# Designing a minibinder for the S subunit of methylaspartate mutase

On the S subunit of methylaspartate mutase, a loop leads into a helix, forming a surface where greasy side chains sit among polar and charged ones. A 93-residue minibinder covers this patch with its strands and a helix of its own. All structures and outcomes here are computational predictions, not experimental measurements.

Target sequence: MKVVTGVVGNDIHVVANRLIELSLNARGFEVFNLGVNTYLEEFFDAVVETGADILLISSLNGEAEGWSREIKLLKSKYKNLDNLVMMIGGNLVVGSADAETIIPKYKNYGFDLVFHQVDLNTGLDTLEEFLKERNK

Starting binder: MRYKIHAELVLIDPSGNITTSSDGSIEKDFPSEDAMLDFLRDQAEENKRLLREIYNVSQVSIRQIGPNTFRLEAINEDTGDRIVFQISALRVN

Predicted complex (target, then binder):
């Protein structure tokens, strides 16, 4: 399966970005890594150009809500993304916000999988379980 | 006080060849120079924690190698790769 990934926004977490890519490669995904300082249009353009099955957005600077409110509208401007798995992970809010409020909020924004302060291997294990369930 | 923050990652294989090179820059405001330095150090510490969670690493160190520059180094024991992360700041007008 093909994954488009990157670190969204004004964010330069280069190590996390590479660890995500290496971990996805080790699990057998074909990875298209946009790097850091990536914006939403770039992500969706890359999904269309690659035919990716999964979009994995990293947001590590606590500023995720600002762009994520508009992601559903932006996605709707693209065609043939109905089967795209949308995943977000990282440090989505500044401070000690409760995960019980964060996960439903981001699912309502359009993400199938939401990980706030969850370690990478746990998040990727959950992704693989999610993909198995879709295959019945 | 506004700074241009630059972060870079280099992976070097046991033969000395760079196998991965990645970097990025942002501009960020800080209330003080100390807040800027704390940010740089905190980024290096976060990356040290990530490397230890994900990989079998050894010889892990963080050093301030310049007035506004921190370097994190580690060895991936499974591959022999040397991991070098640097983060730095430059005051902008």
């Amino acid at each position: 399966m093909k994954v488009v990934t990157g670190v969204v926004g004004n964010d330069i977490h280069v190590v996390a970005n590479r660890l995500i890519e290496l971990s996805l490669n080790a699990r057998g995904f074909e990875v298209f890594n946009l790097g850091v300082n990536t914006y939403l249009e770039e992500f969706f353009d890359a999904v269309v150009e690659t035919g990716a099955d999964i979009l994995l957005i990293s947001s590590l600077n606590g500023e995720a809500e600002g762009w994520s409110r508009e992601i559903k509208l932006l996605k709707s401007k693209y065609k043939n993304l109905d089967n795209l798995v949308m995943m977000i992970g990282g440090n989505l809010v500044v401070g000690s916000a409760d995960a019980e409020t964060i996960i439903p909020k981001y699912k309502n924004y359009g993400f199938d999988l939401v990980f706030h302060q969850v370690d990478l291997n746990t998040g990727l294990d959950t992704l693989e379980e999610f993909l198995k369930e879709r295959n019945k | 006080m506004r700074y241009k923050i630059h972060a870079e990652l280099v992976l070097i294989d046991p033969s000395g060849n760079i196998t991965t090179s990645s970097d990025g820059s942002i501009e960020k405001d800080f209330p003080s120079e100390d807040a800027m330095l704390d940010f740089l150090r905190d980024q290096a510490e976060e990356n040290k924690r990530l490397l230890r969670e994900i990989y079998n690493v050894s010889q892990v160190s963080i050093r301030q190698i310049g007035p506004n520059t921190f370097r994190l180094e580690a060895i991936n024991e499974d591959t022999g790769d040397r991991i070098v992360f640097q983060i730095s700041a430059l005051r902008v007008n």

Each variant makes one or more swaps in the working design, the best binder so far, and is compared with it.

1. What does L9N do on the binder's first strand? The calculation disfavors it. Leu9 lies against the target's Val14, Val15 and Arg18, whereas with asparagine the binder cannot be placed reliably. A polar amide is probably a poor partner for the valines, and Leu9 stays.

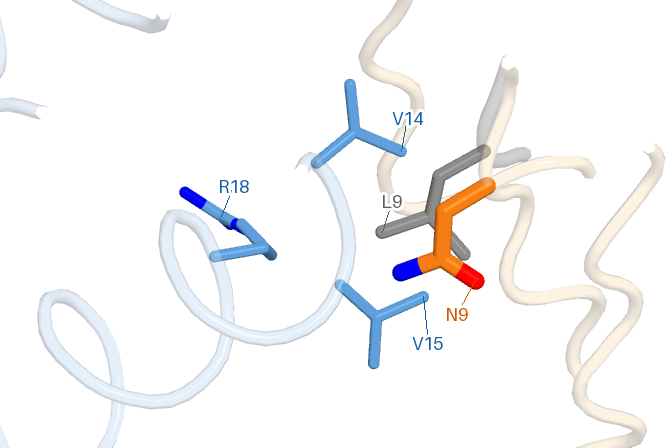
L9N, with the old side chain in gray, the new one in orange, and the target's Val14, Val15 and Arg18 in blue. Each close-up shows one of several predicted models, with close polar atoms joined by dashes; the text counts only contacts that most of the models share.

2. How does I26G fare on the second strand? This swap is also disfavored. The binder's Ile26 rests on Asn10 and Ile12 of the target's loop, and the glycine variant yields no trustworthy model of the complex. Removing the side chain likely sacrifices that packing and may loosen the strand.

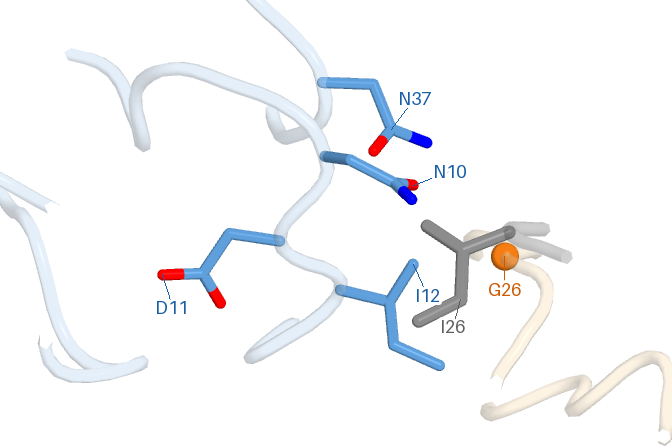
I26G beside the target's Asn10, Asp11, Ile12 and Asn37.

3. What about T20Y, on the same strand? It is strongly favored by the calculation and enters the working design. Both side chains lie against the target's Arg18, but an aromatic ring plausibly offers arginine a broader face to lean on. Elsewhere, the binder's Tyr55 gains a hydrogen bond to that arginine and loses contact with the target's Leu19, so the benefit may extend beyond position 20.

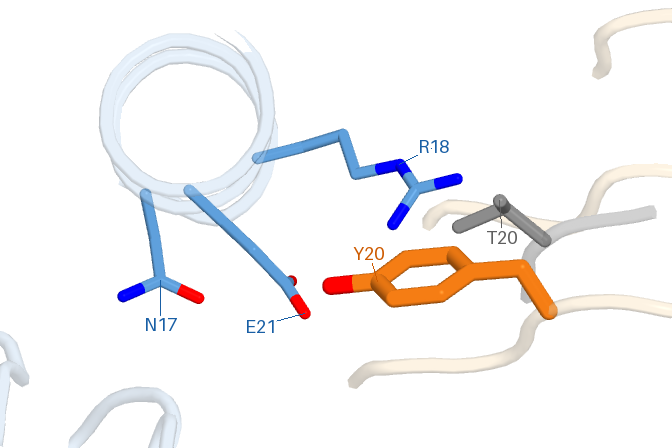
T20Y with the target's Asn17, Arg18 and Glu21.

4. Does I26L change the picture? The calculation rates it about level, so the binder keeps Ile26. In the working design, isoleucine meets the target's Asn10, Asp11 and Ile12, and leucine gives up only Asp11. Either branched hydrophobic side chain seems able to cover this loop.

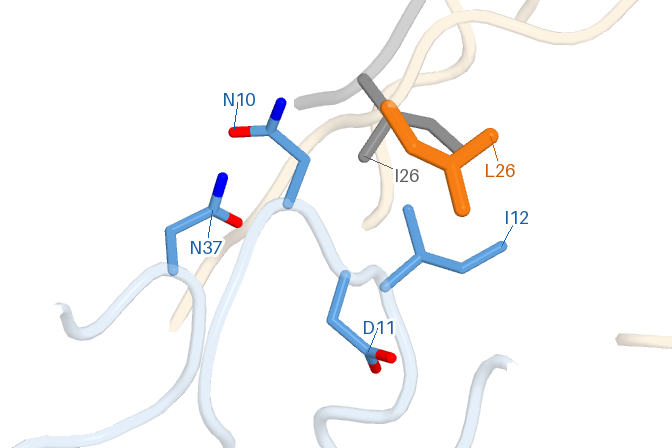
I26L next to the target's Asn10, Asp11, Ile12 and Asn37.

5. What happens with L9P? It is heavily disfavored. Leucine's fit against the target's Val14, Val15 and Arg18 gives way to a complex too uncertain to interpret. Proline lacks the backbone hydrogen used in strand pairing, so it may disturb the binder's sheet as well as remove the leucine's contacts.

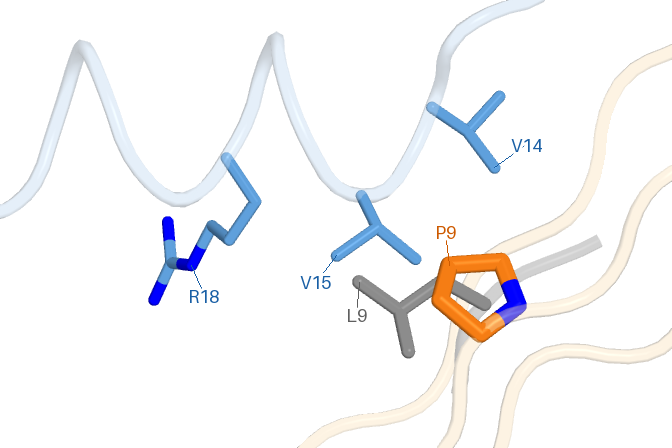
L9P and the target's Val14, Val15 and Arg18.

6. How does the binder's helix take L50S? The calculation disfavors the swap. Leu50 sits against the target's Val15 and Ala16, while the small, polar serine only grazes Val15. The hydrogen bond from the binder's Tyr55 to the target's Arg18 also disappears, and either loss could contribute.

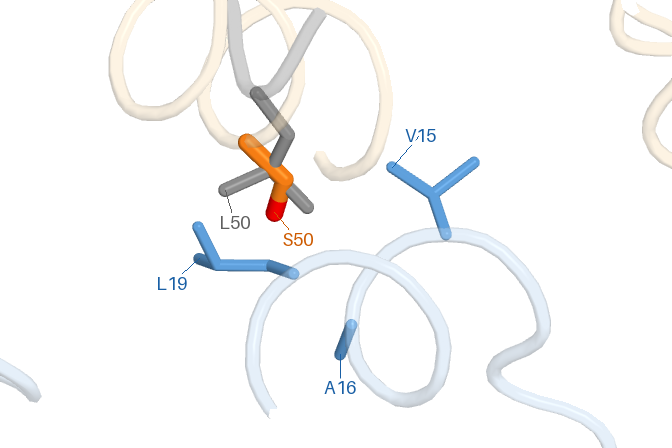
L50S near the target's Val15, Ala16 and Leu19.

7. What comes of pairing Y20L+E53R? The pair is disfavored, and neither swap is kept. The binder's Leu20 still touches the target's Arg18. On the binder's helix, Glu53 only brushes the target's Leu19, whereas Arg53 forms a salt bridge with the target's Asp119. Losing the ring may outweigh that new bridge, but this variant cannot separate the effects.

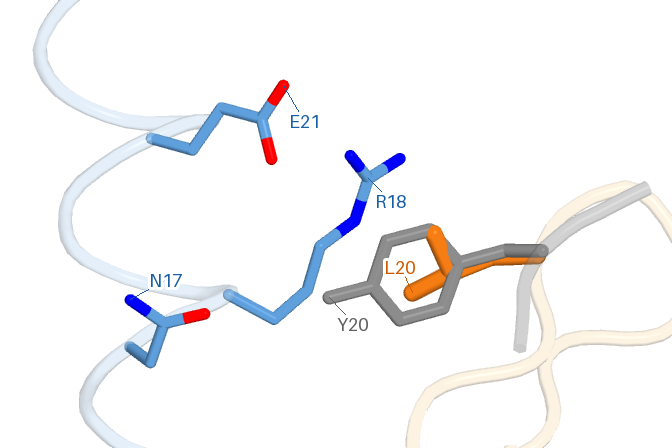
Y20L alongside the target's Asn17, Arg18 and Glu21.

8. Where does N47L land? It is strongly disfavored by the calculation. Asn47, on the binder's helix, presses against the target's Val15, and with leucine no dependable arrangement emerges. Leucine would seem a natural neighbor for valine, so the contacts do not explain this result.

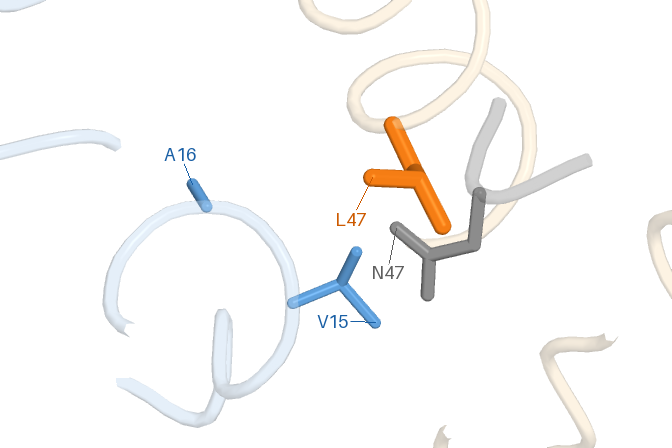
N47L with the target's Val15 and Ala16.

9. What is the effect of L11E on the first strand? The calculation favors it, and Glu11 joins the working design. Leucine scarcely reaches the target's Arg18, but glutamate forms a salt bridge with it. The gain probably comes from giving this positive side chain a negative partner.

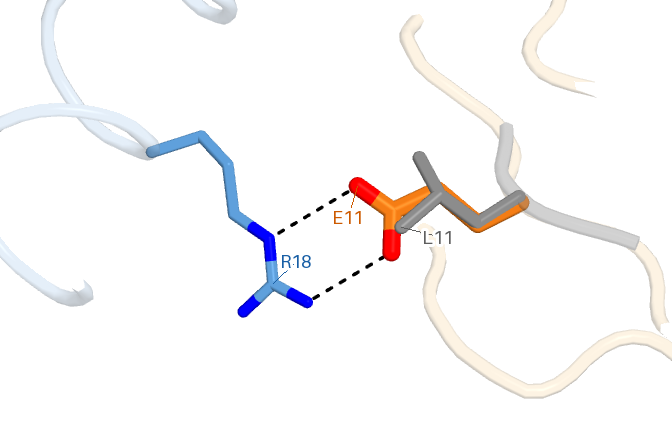
L11E beside the target's Arg18.

10. How does L9H compare? It comes out disfavored. Histidine reaches the same target residues as leucine: Val14, Val15 and Arg18. The difference presumably lies in the quality of the fit, with a flat, polar ring suiting the valines less well than a branched hydrocarbon.

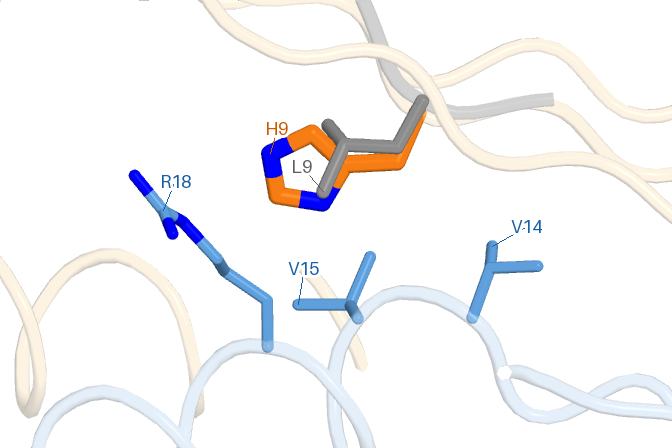
L9H among the target's Val14, Val15 and Arg18.

11. What does I54Y+Y55L do where the binder's helix runs into a loop? The pair is favored by the calculation, and both swaps carry forward. Ile54 contacts the target's Leu19; Tyr54 keeps that contact, extends to the target's Leu120 and hydrogen bonds to its backbone. At binder position 55, tyrosine against the target's Leu22 becomes leucine against Leu19. The new arrangement appears to suit this leucine-rich patch, though neither swap can be credited alone.

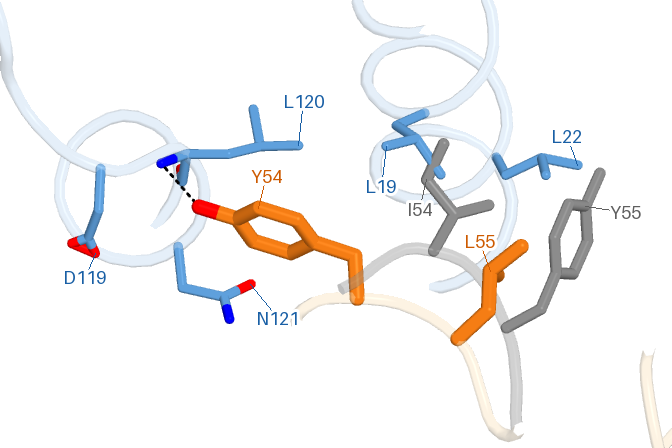
I54Y+Y55L, with the old binder laid onto the new pose, near the target's Leu19, Leu22 and Leu120.

12. What follows from Y20W+N47L? The calculation strongly disfavors the combination. The binder's Tyr20 and Asn47 meet the target's Arg18 and Val15, respectively, but the variant's placement is too doubtful to show new contacts. N47L fares very poorly alone in variant 8 and could account for the drop, leaving tryptophan's effect unknown.

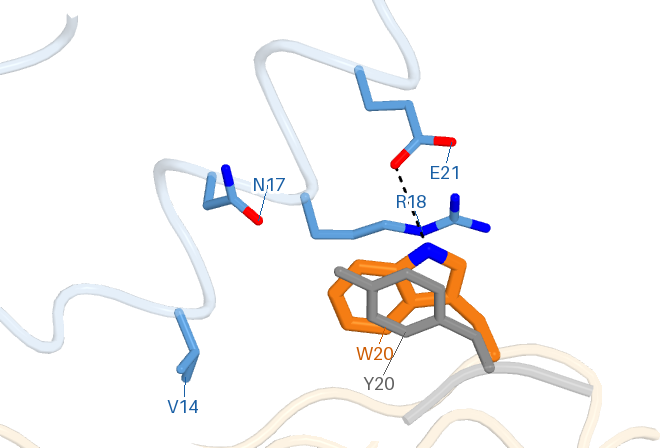
Y20W with the target's Val14, Asn17, Arg18 and Glu21.

13. How does L51R play out on the binder's helix? It is sharply disfavored. Arginine still lies against the target's Val15, as leucine does. The likely cost is bringing a long, charged side chain into a greasy spot with no evident partner for its charge.

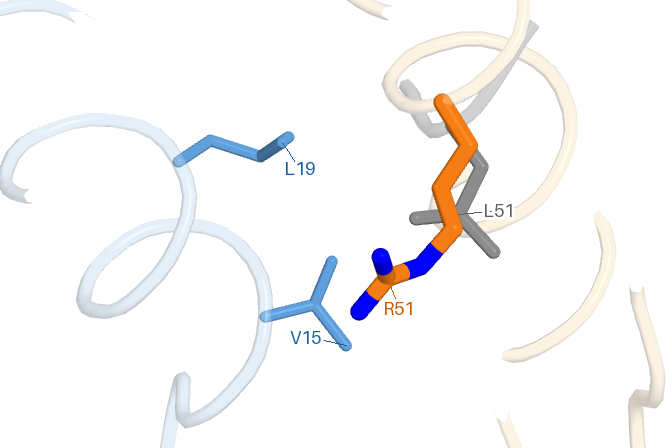
L51R next to the target's Val15 and Leu19.

14. Does S22D matter on the second strand? It is neither favored nor disfavored, and the binder retains Ser22. Serine skims the target's Val14, while aspartate settles against Val14 and Gly35 and hydrogen bonds to the target's backbone at Val36. The binder's Glu11 also adds packing against the target's Arg18. The cost of drawing aspartate out of water may cancel these gains.

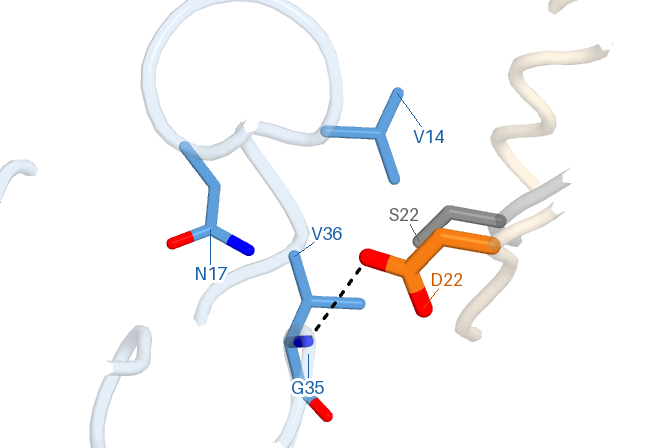
S22D near the target's Val14, Asn17, Gly35 and Val36.

15. And R52Q, on the binder's helix? The calculation is essentially indifferent, so Arg52 remains. Neither arginine nor glutamine makes lasting contact with the target, which probably explains why removing the charge matters so little.

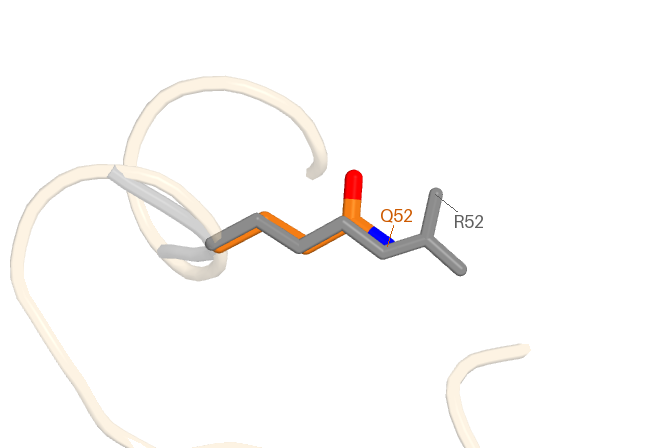
R52Q, with no target residue close enough to be drawn.

16. What results from E11R+I26G? This variant is strongly disfavored and is set aside. The binder's Glu11 pairs with the target's Arg18, but Arg11 finds no steady partner. The binder also sits differently: position 26 leaves the target's Asn10 and Ile12 and only brushes the target's Ala26. Charge repulsion may compound the penalty seen with I26G alone, though E11R is not tested separately.

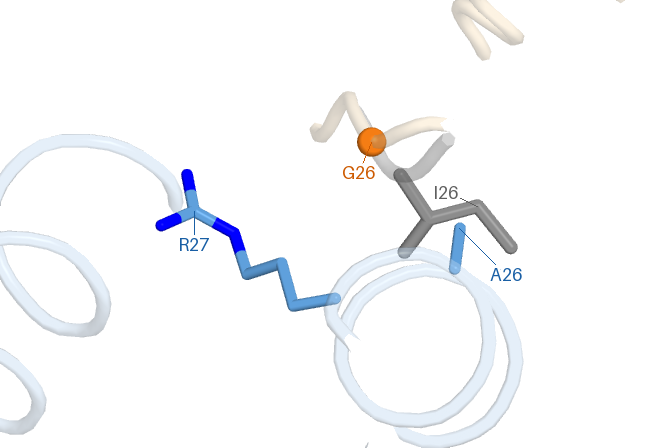
I26G, with the old binder laid onto the new pose, near the target's Ala26 and Arg27.

The best design overall is variant 11, which carries L11E+T20Y+I54Y+Y55L. The calculation strongly favors it over the start, and its interface is predicted with confidence.

Final binder: MRYKIHAELVEIDPSGNITYSSDGSIEKDFPSEDAMLDFLRDQAEENKRLLREYLNVSQVSIRQIGPNTFRLEAINEDTGDRIVFQISALRVN

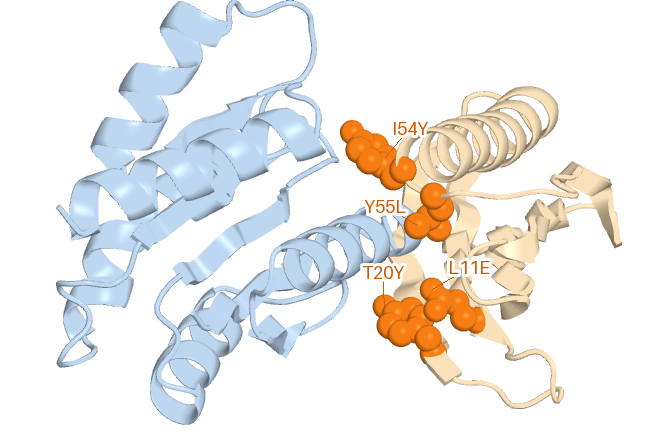
The whole final complex, with the target in pale blue, the binder in pale orange and side chains that differ from the start as orange spheres.

For this target, the predictions favor a largely hydrophobic center. The binder's Leu9 and Phe85 cover the target's Val14 and Val15, with Leu51 also against Val15. The binder's Ile5, Ala7 and Ile26 meet the target's Ile12, and leucine serves about as well at 26. On the binder's helix, leucine is preferred to serine at 50, yet asparagine is much preferred to leucine at 47.

Around that center, the predictions favor tyrosine at binder position 20 and glutamate at 11, offering the target's Arg18 both a ring and an opposite charge. They also favor the binder's Tyr54 and Leu55 together over the target's Leu19 and Leu120 patch. The binder choices they discourage are polar residues or proline at 9, glycine at 26, and arginine at 51 and probably at 11. An extra hydrogen bond or salt bridge does not by itself guarantee better predicted binding.